# Tuning a nanobody against a folate-pathway kinase

The target, 2-amino-4-hydroxy-6-hydroxymethyldihydropteridine diphosphokinase from Gammaproteobacteria: MSLIPVYLGLGSNVERERHLHAGLDALAAFLHDLRCSPVFESEPVGIKSGPFFNLVVSARTDLPLAELSLRLKHIEADNGRYAPERKGLPLDIDVLFYGDLVGDFDGLVLPRARGE

The starting nanobody: QVQLQESGGGLVQAGGSLRVSCAASGRTSSDYVMAWFRQAPGKEREFLAAMLRGGITMYGDSVRGRFTISRDYAKNSVDLQLDGLRPEDTAVYYCAATRSSILLVREEVYAYWGQGTQVTVSS

This is the structural model for those sequences.
């Protein structure tokens, strides 16, 4: 079975280097052929907090989109995204591109626009 | 804590290929990010590529598609394959290592550096 190309966006605005490293380590455990962009900064949208570190990951997966999404949510949770005492976003992982899929998949619109 | 040694530089004709290698001695750890930079005369060091933990790769924009970073487990080295070489690629190529930074384009985050290997591309 062939692997499906995927692009993921990772962002963090609290303990940014630690959480991006943890996110990359977790992704490397089950994704294939990982490549990541250099880190870039962005301003938070709609909240007053420190700037985000962001990067884009390209990889290949043997998982269906639904299973991939569940794995990504677990990685976010392991990094404290849903802890009630956390400030900001420790780790946010978005699917930007999944193979040839186009459309709305339970609120996830693919593909998503990405910068350079 | 770790010592880095580059090899594989030399003289090559434009359009040619060359492979540079970075061997790490001392405490070799999968926790280190190993990166390649280059510096042409009169210019700043330029980030080329990095090998992160778990085999994750990162590339600088200027060499996208022409250079390939890889790990050689038999030699315990991180190699950079240089394809489609041009005279403007003439530089000293440096290996560097860091333990914890993700800001890998920045040379100041690297604690360990090799002595460099000269790559010269003739027209």
């Amino acid at each position: 079975m062939s692997l499906i190309p995927v692009y993921l966006g990772l962002g963090s605005n609290v303990e940014r280097e630690r959480h991006l490293h943890a996110g990359l380590d977790a992704l490397a455990a089950f994704l294939h052929d990982l490549r990541c962009s250099p880190v870039f900064e962005s301003e938070p949208v709609g909240i007053k907090s420190g700037p985000f570190f962001n990067l884009v990951v390209s990889a290949r997966t043997d998982l269906p989109l639904a299973e991939l999404s569940l794995r990504l949510k677990h990685i976010e949770a392991d990094n404290g995204r849903y802890a009630p005492e956390r400030k900001g976003l420790p780790l946010d992982i978005d699917v930007l591109f999944y193979g040839d899929l186009v459309g709305d998949f339970d609120g996830l619109v693919l593909p998503r626009a990405r910068g350079e | 804590q770790v010592q880095l040694q580059e090899s594989g530089g030399g003289l090559v004709q434009a359009g040619g290929s060359l492979r540079v290698s970075c061997a790490a001695s001392g405490r070799t750890s999968s926790d280190y990010v190993m990166a390649w930079f280059r510096q042409a005369p009169g210019k700043e060091r330029e980030f080329l590529a990095a090998m992160l933990r778990g085999g994750i790769t990162m590339y600088g924009d200027s060499v996208r598609g022409r250079f390939t970073i890889s790990r050689d487990y038999a030699k315990n080295s991180v190699d950079l394959q240089l394809d489609g070489l041009r005279p403007e690629d003439t530089a000293v190529y440096y290996c560097a290592a860091t333990r914890s930074s993700i800001l890998l384009v920045r040379e100041e985050v690297y604690a360990y550096w090799g002595q460099g290997t000269q790559v010269t591309v003739s027209s």

The site spans a target helix (E17, L20, H21, L24, D25, A28), a loop running from L34 to V39, and the strand residues F53 and L55. The nanobody's CDR2 lies along that loop and reaches D25, while its CDR3 sits near E17 and V39.

All structures and changes in binding here are computed, not measured. Numbering is sequential along each chain, with no antibody scheme, and every substitution is in the nanobody.

## Round 1

It seems from the prediction that T57V + M58T + L103F + V105W, placed in the starting design, is highly unfavorable to binding. No reliable pose emerges. Originally, M58 and V105 rest on the target's P38, and L103 on its E17, V39 and F53. Shortening the methionine while adding two aromatic rings may spoil that fit.

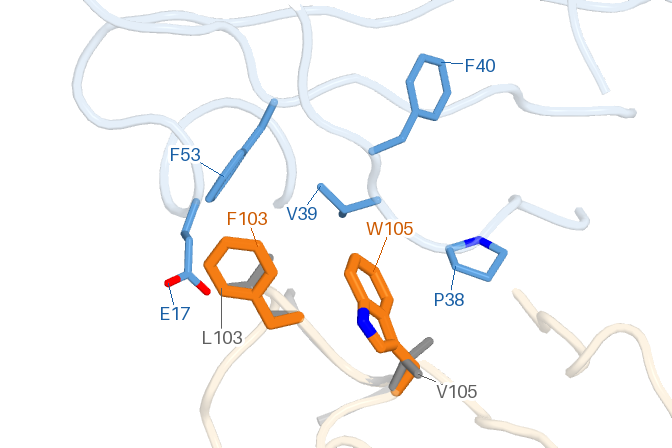
L103F and V105W overlaid on the earlier pose near target E17, P38, V39 and F53, with old side chains gray, new ones orange and target residues blue. Only one of the repeated predictions is pictured each time, with dashes for its possible hydrogen bonds; some don't hold up in repeat predictions, and the text doesn't count them.

## Round 2

Given G55R + L103G, the model would expect greatly diminished binding, and it cannot place the nanobody with confidence. G55 only grazes the target's L34, so arginine adds bulk and charge beside a nonpolar residue. Glycine at 103 removes the side chain that covers target V39 and F53.

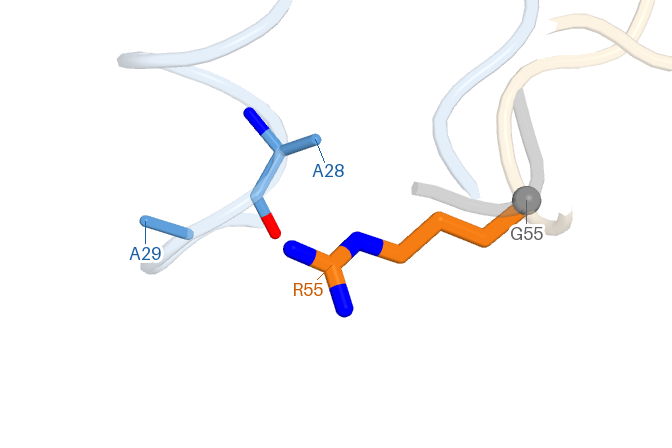
G55R near target A28 and A29.

## Round 3

The R53T + G54I + Y59W substitutions sharply reduce predicted affinity, leaving the pose uncertain. Threonine cannot reproduce the salt bridge from R53 to the target's D25, a plausible cost. The other changes add bulk near target A28 and R35.

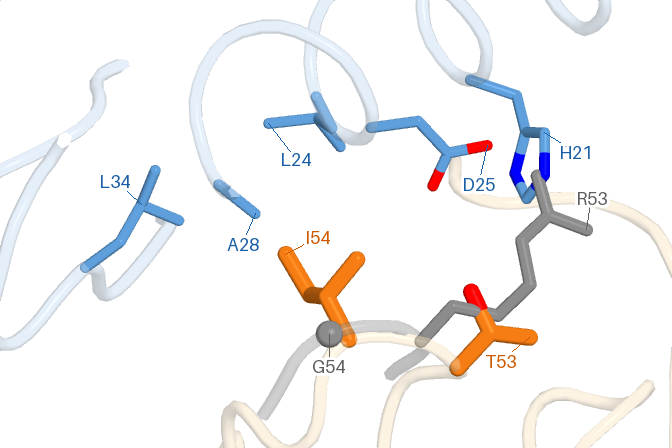
G54I and R53T near target H21, L24, D25 and A28.

## Round 4

Note that T57E + V105Y is expected to weaken the complex severely. T57 hydrogen-bonds to the target's L34 and C36 backbone to backbone, which glutamate could do in principle, while tyrosine may crowd target P38. Without a dependable pose, the cause stays open.

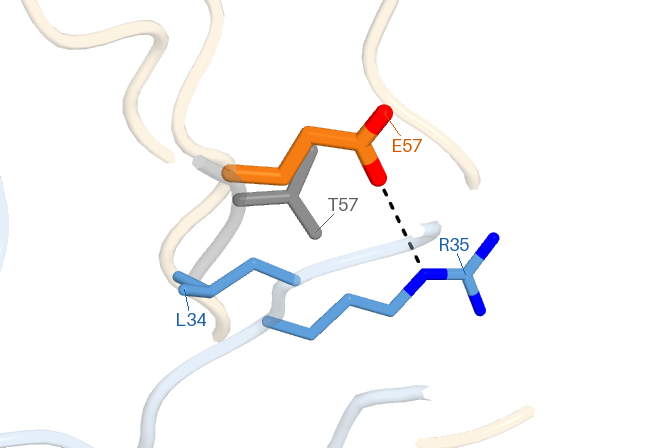
T57E beside target L34 and R35.

## Round 5

In the model, G54L + G55H + S101L + V105L seems strongly unfavorable to binding. L54 gains packing on the target's D25 and A28, and L101 spreads over its E17, L20, H21 and L24. H55 and L105 keep their predecessors' contacts.

However, the serine's hydrogen bond to target H21 disappears, I102 loses its hold on target E17's hydrogen bond and on H21, and L103 leaves target V39. The new packing may come at the price of displacing CDR3.

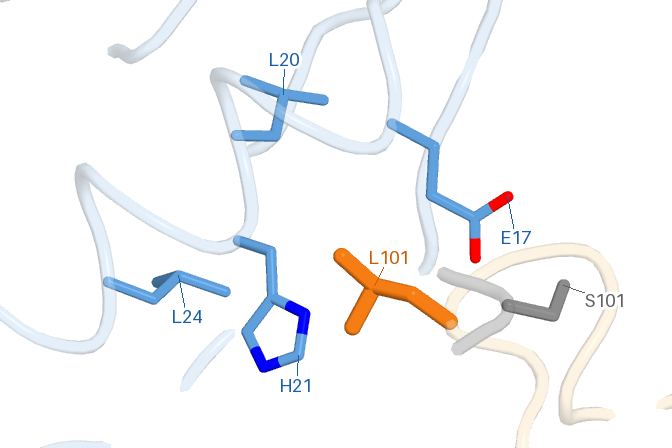
S101L against target E17, L20, H21 and L24.

## Round 6

Given G54H + Y59H + S101R + I102L, the model would expect improved binding, making this the best design so far. R101 trades serine's hydrogen bonds for a salt bridge with the target's E17. L102 keeps the backbone hydrogen bond to E17 and settles against target L20, H21 and L24. H54 packs on target D25 and A28, while H59 gives up the tyrosine's contact with target R35.

Pairing opposite charges next to a well-seated leucine is a plausible source of the gain, though no substitution is tested alone.

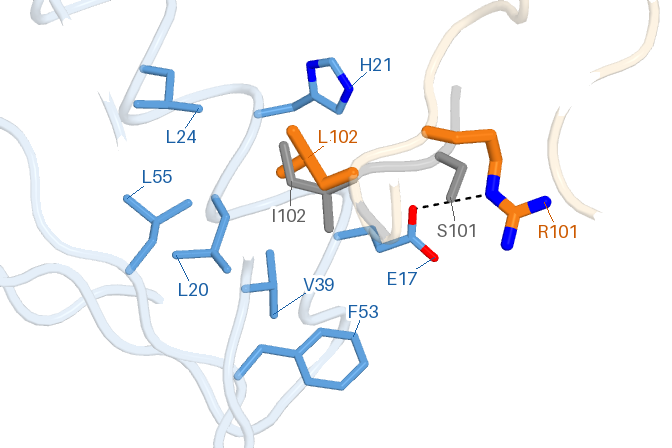
I102L and S101R with target E17, L20, H21 and L24.

## Round 7

The V33A + S100P + V105S substitutions enhance predicted affinity and are carried forward. Position 33 has no steady target contact before or after, P100 only brushes target H21, and S105 largely releases target P38. Elsewhere, L102 now also reaches the target's V39 and L55, although I56 loses target C36. The benefit may be indirect, with proline and two smaller side chains helping CDR3 settle.

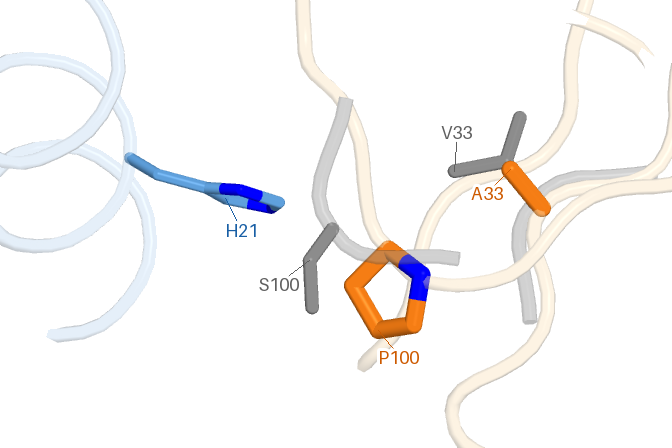
S100P and V33A, with target H21.

## Round 8

Note that L103I + S105N is expected to weaken the complex. I103 touches the target's V39 and F53 just as leucine does, and N105 restores packing on target P38. These contacts do not explain the decline.

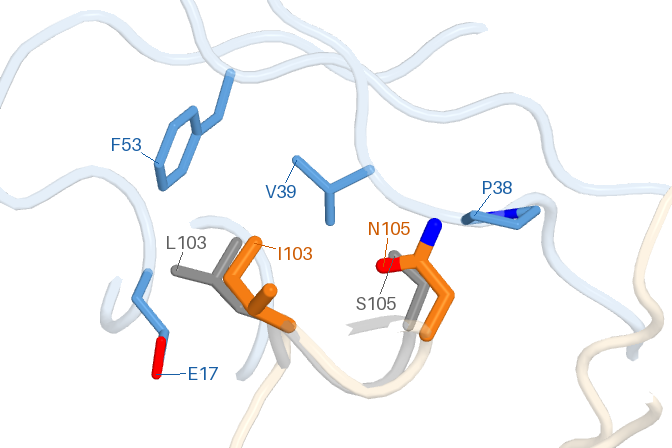
L103I and S105N near target E17, P38, V39 and F53.

## Round 9

It seems that R53V + L103R, placed in the best design so far, is very unfavorable to predicted binding. No convincing pose remains. Valine cannot form the salt bridge to target D25, and arginine brings a charge to the nonpolar patch of target V39 and F53. Either could be responsible.

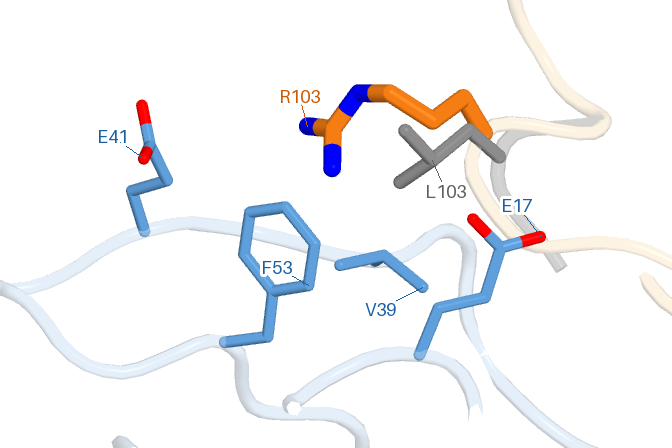
L103R superimposed on the earlier pose near target E17, V39, E41 and F53.

## Round 10

Given I56V + T57F + L103H, the model would expect much poorer binding, with no settled pose. Valine shortens the side chain lying on the target's L24, A28 and L34. Phenylalanine adds a ring where CDR2 pairs with the target loop, and histidine is more polar than the leucine it replaces.

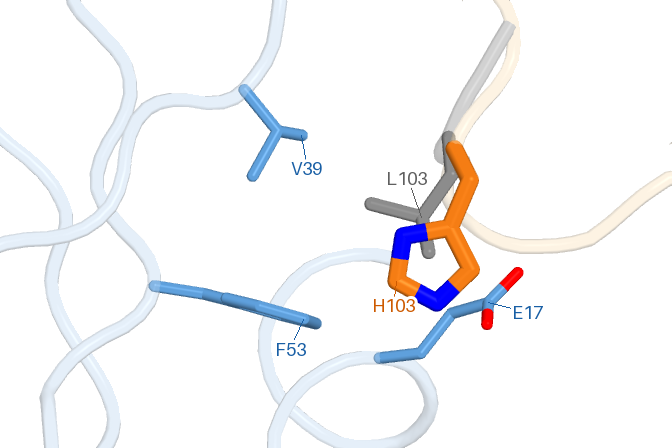
L103H laid onto the earlier pose near target E17, V39 and F53.

## Round 11

The Y32D + E107P substitutions enhance predicted affinity, giving a new best design so far. Neither position contacts the target steadily, before or after, but the framework residue F47 now packs on the target's P38. A change in loop shape or stiffness might be the link, though the contacts cannot establish that.

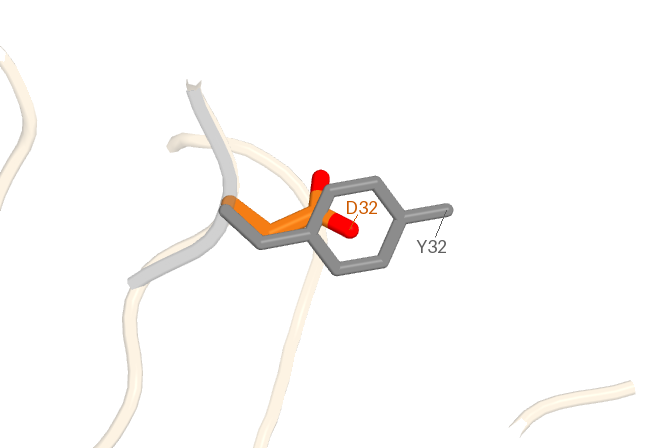
Y32D, with no target residue close enough to draw.

## Round 12

Note that H59Y + L102I is expected to leave the complex essentially unchanged, so it is not adopted. I102 makes the same contacts as leucine, Y59 gains a backbone hydrogen bond to target C36, and S105 packs on target P38. Position 102 appears to accept either of these similarly sized aliphatic residues.

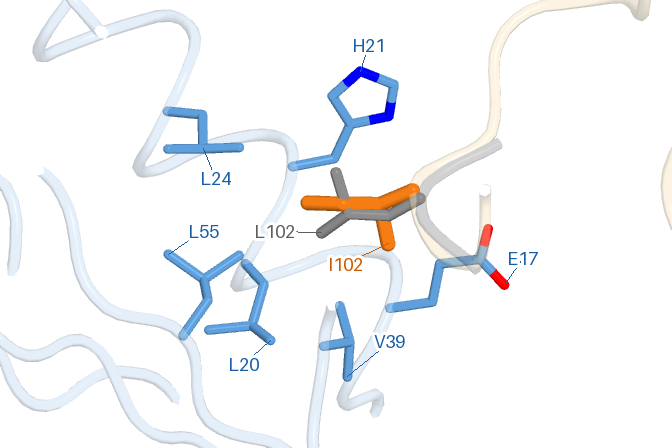
L102I among target E17, L20, H21, L24, V39 and L55.

## Round 13

The predictions suggest that L52F + L102Q is deeply unfavorable to binding, and the pose becomes unreliable. Glutamine puts a polar amide where leucine nestles among the target's L20, L24, V39 and L55, probably a poor exchange. L52 scarcely meets target H21, and a ring there could also disturb the fit.

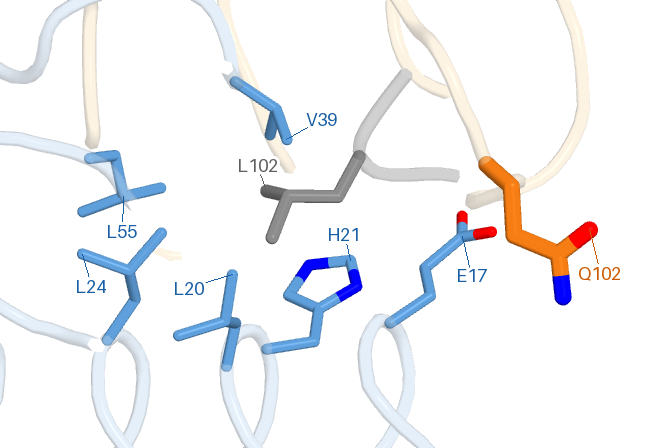
L102Q overlaid on the earlier pose among target L20, L24, V39 and L55.

## Round 14

Given R101S + L102Y + L103S, the model would expect drastically diminished binding and finds no trustworthy pose. This removes the salt bridge to target E17, puts a large ring in the space L102 fills, and withdraws the leucine covering target V39 and F53.

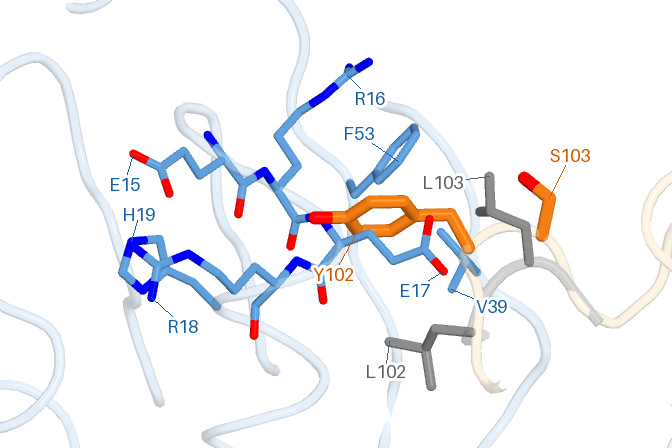
L102Y and L103S on the earlier pose, near target E17, V39 and F53.

## Round 15

The L52G + L103H substitutions greatly reduce predicted affinity, again without a clear pose. As in round 10, histidine may be a poor partner for target V39 and F53. Glycine at 52 costs little direct contact but could loosen CDR2.

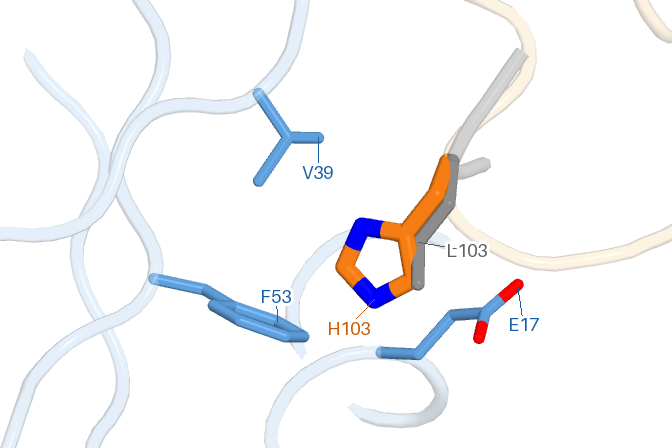
L103H superimposed on the earlier pose beside target E17, V39 and F53.

## Round 16

Note that H54Y + I56W + S105M is expected to weaken the complex substantially. All three side chains grow, near target D25, L24 and P38 respectively. Tryptophan may be too large for the spot I56 occupies among target L24, A28 and L34, but there is no firm pose to confirm it.

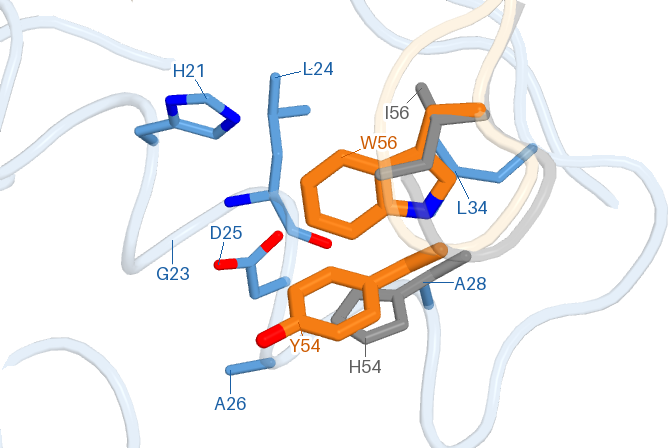
I56W and H54Y laid onto the earlier pose near target L24, D25, A28 and L34.

## Round 17

It seems that L52R + R53N + T57V + S105G is strongly unfavorable to modelled binding. R52 takes over the salt bridge to the target's D25 and hydrogen-bonds to its H21, while N53 also bonds to D25. V57 preserves the backbone pairing, and G105 has no steady contact.

Meanwhile, L102 loses target H21, L24 and L55. The new polar contacts apparently fail to compensate for that lost packing.

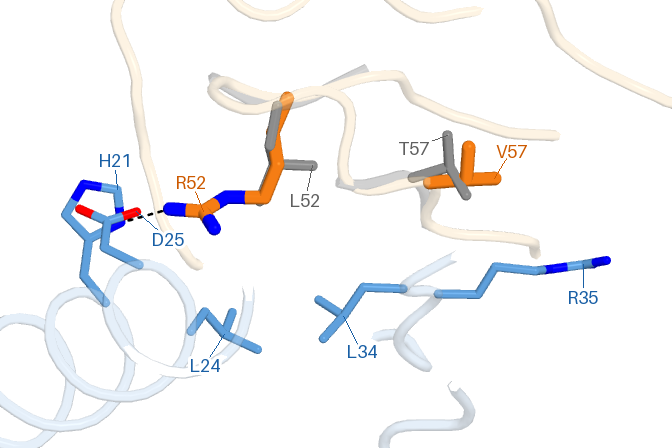
T57V and L52R near target H21, L24, D25, L34 and R35.

## Round 18

Given L52I + T57A + L103F, the model would expect far weaker binding. I52 stays peripheral, A57 keeps the backbone bond to target C36 but loses the one to L34, and F103 retains target V39 and F53 but not E17. H54 gains a hydrogen bond to target D25, yet F47 leaves target P38 and I56 leaves target A28. The losses suggest a shift across the interface.

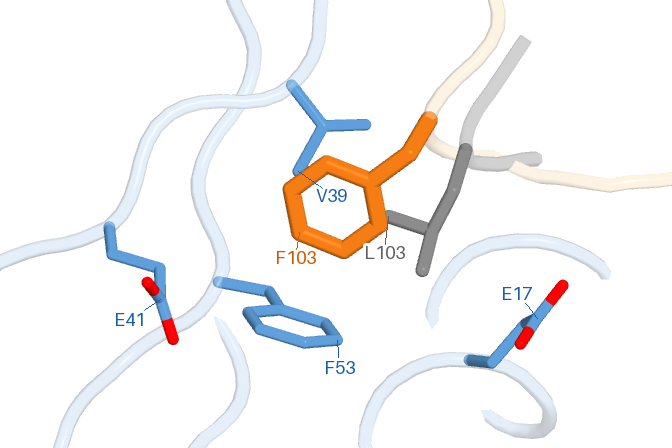
L103F near target E17, V39, E41 and F53.

## Round 19

The T57I + M58Y + L103A substitutions steeply reduce predicted affinity, and the nanobody's placement is uncertain. Tyrosine replaces a flexible methionine lying along the target's C36, S37 and P38, isoleucine enlarges its neighbor, and alanine is probably too short to cover target V39 and F53.

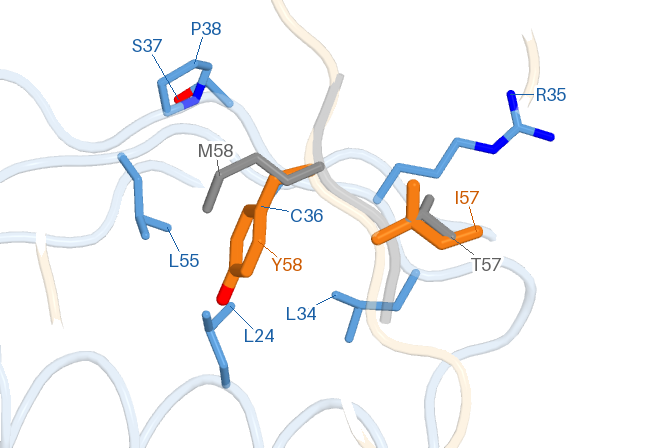
M58Y and T57I overlaid on the earlier pose along target L34 to P38.

## The final design

The best design overall comes from round 11: QVQLQESGGGLVQAGGSLRVSCAASGRTSSDDAMAWFRQAPGKEREFLAAMLRHGITMHGDSVRGRFTISRDYAKNSVDLQLDGLRPEDTAVYYCAATRPRLLLSRPEVYAYWGQGTQVTVSS

It carries Y32D + V33A + G54H + Y59H + S100P + S101R + I102L + V105S + E107P, accumulated in rounds 6, 7 and 11. It is predicted to bind far better than the starting nanobody, with a confidently modelled interface.

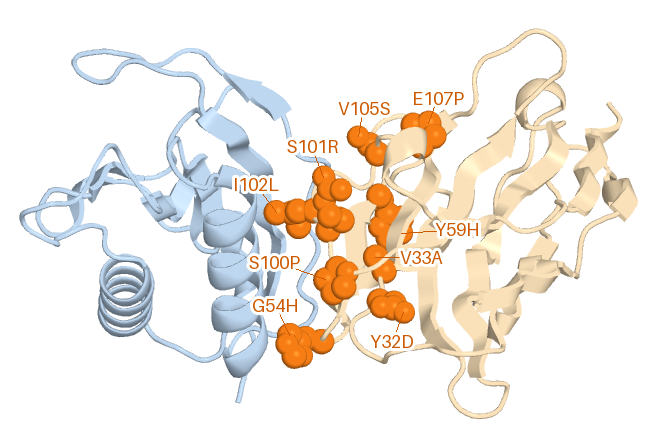
The final complex, with the target pale blue, the nanobody pale orange and side chains that differ from the start as orange spheres.

## What this target wants

The predictions favor a nonpolar center flanked by salt bridges. In CDR3, that means leucine or isoleucine at 102, against the target's L20, L24, V39 and L55, and leucine at 103, over its V39 and F53. Arginines at 53 and 101 pair with the target's D25 and E17.

In CDR2, the favored arrangement has H54 on target D25, I56 on target L24, A28 and L34, T57 pairing backbones with the target loop, and M58 along target C36 to P38. Nanobody F47 adds packing on P38. Positions with little direct contact also deserve attention, since both sets of substitutions that introduce a CDR3 proline improve predicted binding.

The predictions argue against polar or aromatic residues at 102, and against new contacts that unseat it. Every variant that replaces L52, R53, G55, I56, T57, M58 or L103 fares worse, though always with other substitutions present, so these positions call for caution without each being shown to be essential.